Scientist: The target is the SAM domain of human liprin-beta-2: WSNHRVMEWLRSVDLAEYAPNLRGSGVHGGLIILEPRFTGDTLAMLLNIPPQKTLLRRHLTTKFNA

The starting antibody Fv, with its heavy chain (HC) and light chain (LC) each numbered sequentially, is: VH: QVQLVQSGAEVKKPGASVKVSCKASGYSYDVYDMHWVRQAPGQGLEWMGRIIDIIDSRKYAPRLQDRVTMTRDTSTSTVYMELSSLRSEDTAVYYCARESYEAGRSDMVWGQGTTVTVSS VL: DVVMTQSPLSLPVTLGQPASISCKSSQSLVSFQGKNYLNWFQQRPGQSPRRLIYKGSNRDSGVPDRFSGSGSGTDFTLKISRVEAEDVGVYYCMQDFTLPYTFGQGTRLEIK

Predicted complex (target, then binder):
Amino acid sequence: WSNHRVMEWLRSVDLAEYAPNLRGSGVHGGLIILEPRFTGDTLAMLLNIPPQKTLLRRHLTTKFNA
Amino acid sequence: QVQLVQSGAEVKKPGASVKVSCKASGYSYDVYDMHWVRQAPGQGLEWMGRIIDIIDSRKYAPRLQDRVTMTRDTSTSTVYMELSSLRSEDTAVYYCARESYEAGRSDMVWGQGTTVTVSS
Amino acid sequence: DVVMTQSPLSLPVTLGQPASISCKSSQSLVSFQGKNYLNWFQQRPGQSPRRLIYKGSNRDSGVPDRFSGSGSGTDFTLKISRVEAEDVGVYYCMQDFTLPYTFGQGTRLEIK
């Protein structure tokens, strides 16, 4: 997958404002998909969503796991 | 287990506004989206918009964006849909639907519908 | 807007026989996770809609296992393995991948 498909998903769950942080991480879609422990928490970290934004993190992880 | 009860039928004149309520009762997960969907007589379903409750986010269908407002009152577990500048083509049954999430699963419950009739 | 096209629009079925409804989207509904953002709804006469299937193939709570969803990308199918009298109604597909969310035009299921 590409960063474009992740950005489409972020838009669909109303997190598009964090999409630029994915590009700045140096991550490309092929390597991320192959990571066996890629979770919603991994994505939150790549998006620079701080842990203290608990409701936003819960929103992301809930939609990621759905 | 959760139930959605909507406000009663409305008859309005063109140019007026209508505000439909949707009250949730019973147990529900605290992560949910509330959708509004309408159905004109003899026609299909049209998505109007939704609230993502946990982050208090609202998105509306572009065709309705200038006329629709969706709000919530968490103290009474009630959401509202207000449609302004009513036209005859807004005559429809308006449904609220609650999409709840837990443990990687999703469930959806619908209100009974509210008939809004717009006529001269 | 993503256009959702259903076929057939009218589906007369003999009681106890299988039924199949097709839904095609004008663009892919698959996310980066490989999930298909496609839903199926049933609306019985005079009733509110009820979701049967979400994410392409998952049944909502309380939906009988004679209903199944399949397909991927742009082509999706709802199957009823054995049609019962209470299955009469209109069936809609809906995509929730891209705003605005859009429904198909509906398929009316009738008993012959």

Colleague: All structures and binding effects here come from computation rather than measurement.

Scientist: What happens with Y to H at HC position 101, plus F to Y at LC position 32?

Colleague: The mutant is predicted to bind far worse. Originally, HC Y101 rests against target T62, K63 and A66, and LC F32 against target W1, R5, V6, W9 and F64. A hydroxyl may suit that largely hydrophobic patch poorly, but the mutant has no reliable pose, and neither change is isolated.

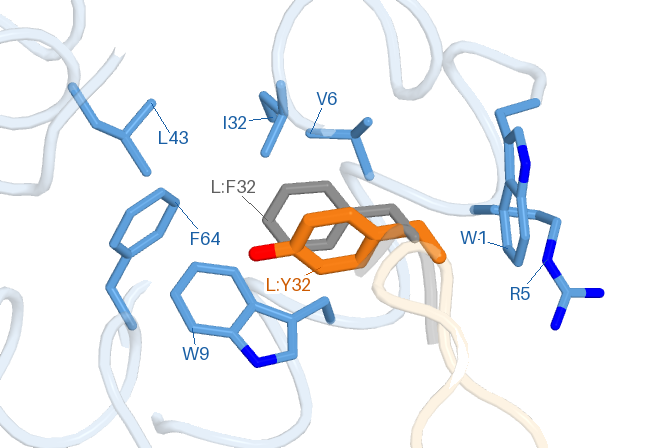
F to Y at LC position 32, old side chain gray and new orange, with target residues including W1, W9 and F64 in blue. Throughout, dashed lines are the polar contacts of just the one model drawn; the description keeps to bonds found in a majority of the models.

Scientist: And E to T at HC position 102?

Colleague: A slight predicted gain makes this the parent sequence. Neither side chain holds a steady target contact from this CDR-H3 site, so the effect may be indirect. Target R58 trades a salt bridge with HC D30 for a hydrogen bond to the backbone of HC Y29.

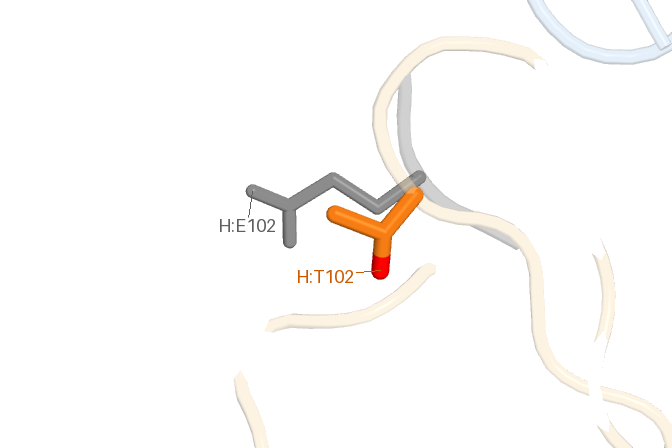
E to T at HC position 102, with no target residue nearby.

Scientist: What about G to F at HC position 104?

Colleague: Predicted affinity decreases, so glycine stays. It only grazes target N65 and A66, whereas phenylalanine packs against N65. However, the backbones of HC Y29 and LC V30 lose hydrogen bonds to target R58 and R5, respectively, suggesting that the bulk shifts the fit.

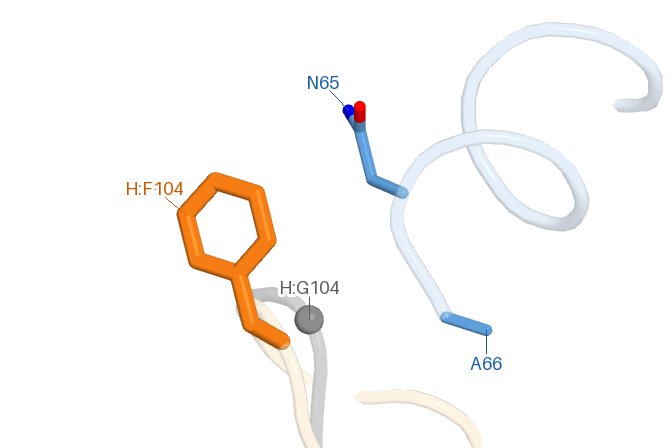
G to F at HC position 104, beside target N65 and A66.

Scientist: How do S to Q at LC position 31 and Y to K at LC position 37 fare?

Colleague: Together they are predicted to improve binding, and both enter the parent sequence. In CDR-L1, Q31 brushes target W9 as well as R5, while K37 gives up tyrosine's hydrogen bond to W9. The benefit may lie elsewhere: target D14 gains a salt bridge with HC R50 and packing from HC I52, and LC K55 meets target A66.

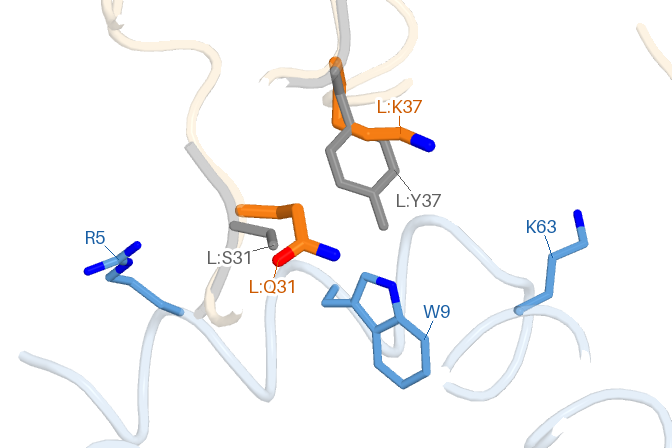
S to Q at LC position 31 and Y to K at 37, with target R5, W9 and K63.

Scientist: What about F to Y at LC position 32 with Q to N at LC position 33?

Colleague: That brings a large predicted loss, and the parent sequence stands. LC Q33 normally lies against target F64 and hydrogen-bonds to its backbone, which the shorter asparagine might not reach. Tyrosine again adds polarity at LC 32, but the new contacts are too uncertain to settle the cause.

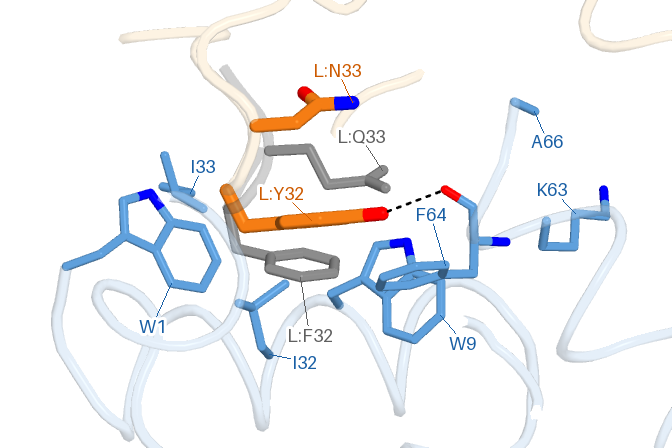
F to Y at LC position 32 and Q to N at 33, near target W1, W9 and F64.

Scientist: And R to N at HC position 50 with F to H at LC position 32?

Colleague: Predicted affinity decreases sharply, so neither is kept. Asparagine lacks the charge for arginine's salt bridge to target D14, and histidine is more polar than the phenylalanine lying against target V6, W9 and F64. Either could matter, as the mutant cannot be placed confidently.

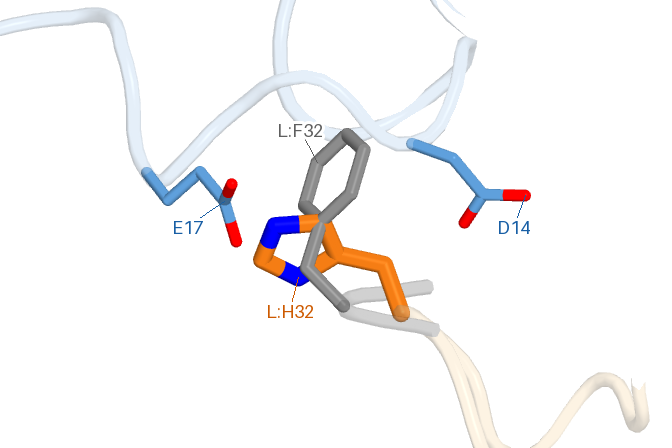
F to H at LC position 32, with the old binder overlaid on the new pose, near target D14 and E17.

Scientist: What comes of D to E at HC position 107 and D to T at LC position 96?

Colleague: Predicted affinity increases slightly, and both are carried forward. Neither position steadily touches the target, before or after. LC T98 gains a hydrogen bond to target E8 while HC Y101 loses one to target K63, an exchange that doesn't clearly explain the gain.

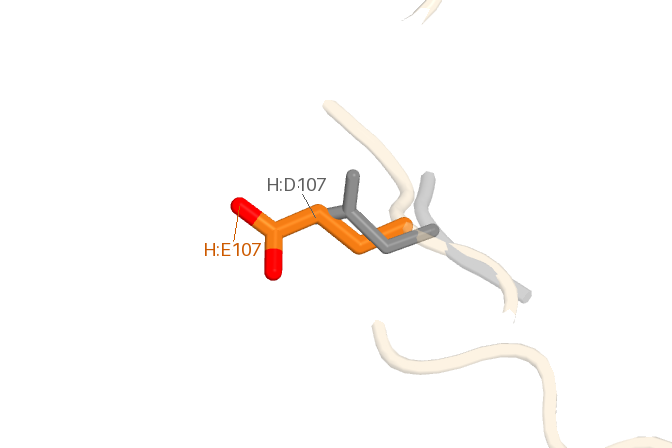
D to E at HC position 107, with no target residue in range.

Scientist: How about D to T at HC position 30?

Colleague: Predicted binding is essentially unchanged, and aspartate stays. It no longer has a stable target partner, and threonine finds none, so a neutral result is plausible despite some reshuffled hydrogen bonds elsewhere.

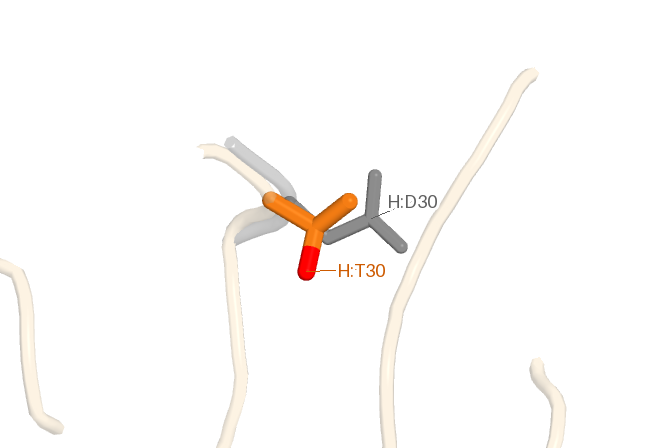
D to T at HC position 30, with no target residue close by.

Scientist: And I to H at HC position 52 with I to N at HC position 55?

Colleague: The pair is predicted to impair binding severely and is dropped. In CDR-H2, I52 contacts target V13, D14 and H59, while I55 covers target L56 and H59. Polar replacements probably spoil this packing, though there is no dependable pose to show it.

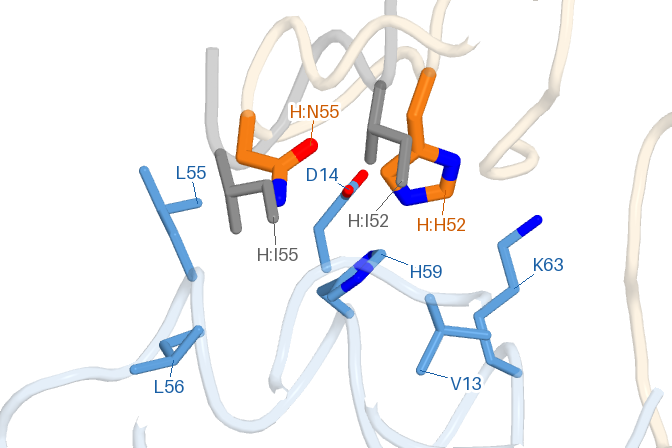
I to H at HC position 52 and I to N at 55, with target V13, D14, L56 and H59.

Scientist: What about I to Y at HC position 55 with S to R at HC position 57?

Colleague: This mutant is predicted to bind much worse, leaving the parent sequence in place. Like serine, arginine hydrogen-bonds to target D14, now through the target backbone, and it adds a salt bridge to target E17. But tyrosine keeps only target L56, losing H59, while HC I52 and I54 slip off target V13 and R58. The lost packing seems to outweigh the new charge pair.

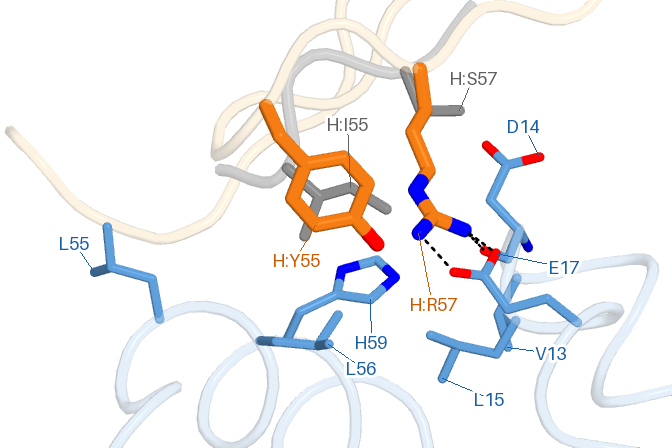
I to Y at HC position 55 and S to R at 57, with target D14, E17, L56 and H59.

Scientist: What does Y to T at HC position 101 do?

Colleague: It gives a predicted loss, so tyrosine remains. The ring spans target T62, K63 and A66, whereas threonine reaches only T62, apparently too small to cover that surface.

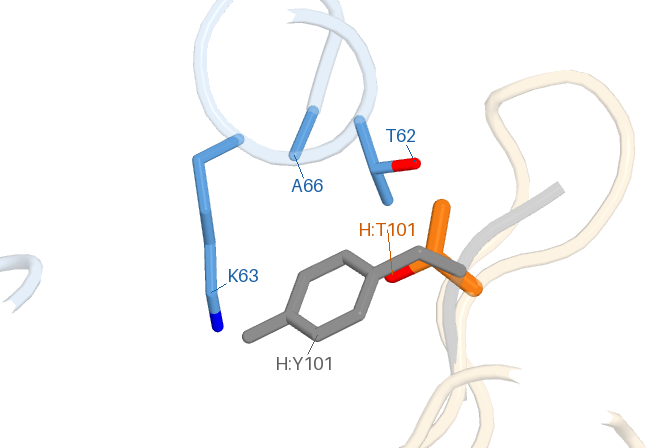
Y to T at HC position 101, beside target T62, K63 and A66.

Scientist: And G to A at LC position 34?

Colleague: Alanine is predicted to impair binding and isn't kept. Glycine skims target I33, while alanine makes no lasting contact. LC F32 also loses target W1, and LC T98 loses target E8. Perhaps the loop needs glycine's backbone freedom.

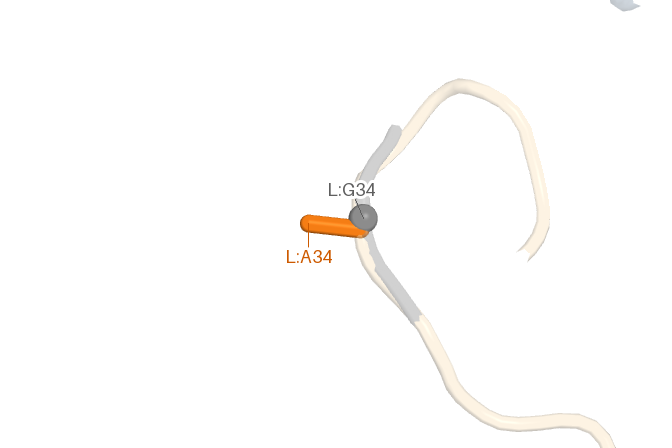
G to A at LC position 34, with no target residue near enough to draw.

Scientist: How does Q to V at LC position 31 fare?

Colleague: The predicted loss is large, so glutamine stays. It only brushes target W1 and W9, whereas valine packs against W1. Yet HC R50 and I52 lose their hold on target D14, and HC I55 leaves target L56. The branched hydrophobic side chain may tilt the whole binder.

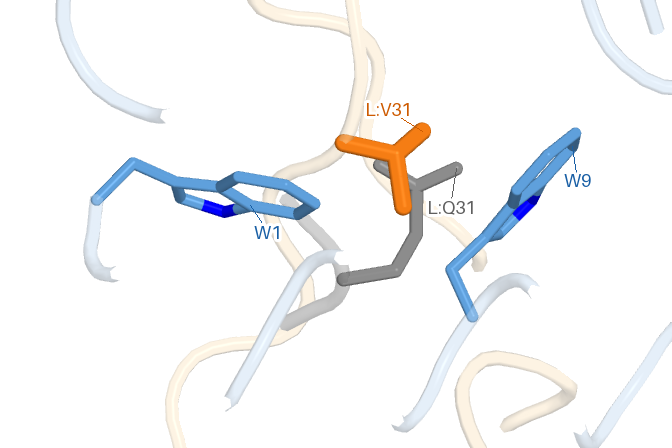
Q to V at LC position 31, near target W1 and W9.

Scientist: What about I to K at HC position 55 with K to M at LC position 55?

Colleague: Predicted affinity decreases steeply, and both are discarded. The HC change puts a charge where isoleucine meets target L56 and H59, and the LC change replaces a lysine resting on target A66. Burying that charge could be costly, but no trustworthy pose emerges.

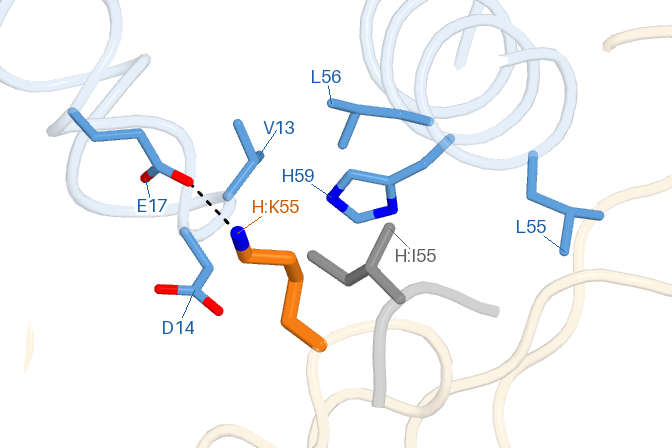
I to K at HC position 55, with target residues including D14, L56 and H59.

Scientist: Which design comes out best?

Colleague: It carries E to T at HC 102, D to E at HC 107, S to Q at LC 31, Y to K at LC 37 and D to T at LC 96. It is predicted to bind far better than the start, with moderate confidence in its interface: VH: QVQLVQSGAEVKKPGASVKVSCKASGYSYDVYDMHWVRQAPGQGLEWMGRIIDIIDSRKYAPRLQDRVTMTRDTSTSTVYMELSSLRSEDTAVYYCARESYTAGRSEMVWGQGTTVTVSS VL: DVVMTQSPLSLPVTLGQPASISCKSSQSLVQFQGKNKLNWFQQRPGQSPRRLIYKGSNRDSGVPDRFSGSGSGTDFTLKISRVEAEDVGVYYCMQTFTLPYTFGQGTRLEIK

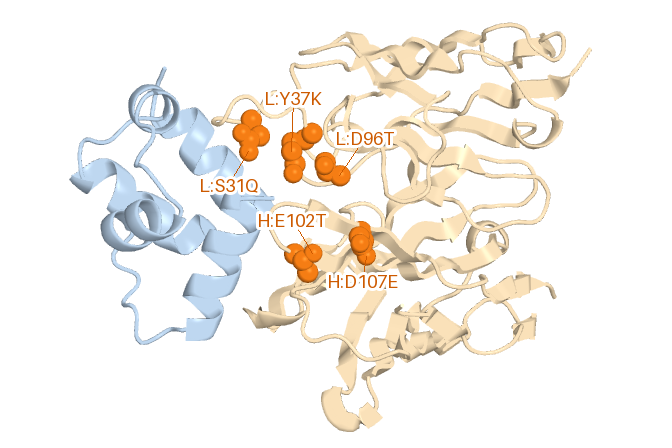
The final complex, target pale blue and binder pale orange, with changed side chains as orange spheres.

Scientist: So what does this target want from a binder?

Colleague: The predictions favor hydrophobic side chains at HC 52, 54 and 55 around target H59, tyrosine at HC 101, and phenylalanine at LC 32 against target W9 and F64. Of these, only HC 101 is changed in isolation. Polar contacts complete the fit: HC R50 and K59 pair with target D14, HC D33 with target K63, and LC Q33 and K35 with the backbone of target F64.

The predicted gains come from changes outside this core. Avoid polar replacements at its hydrophobic positions, phenylalanine at HC 104, valine at LC 31 and alanine at LC 34, and weigh any new contact against those lost elsewhere.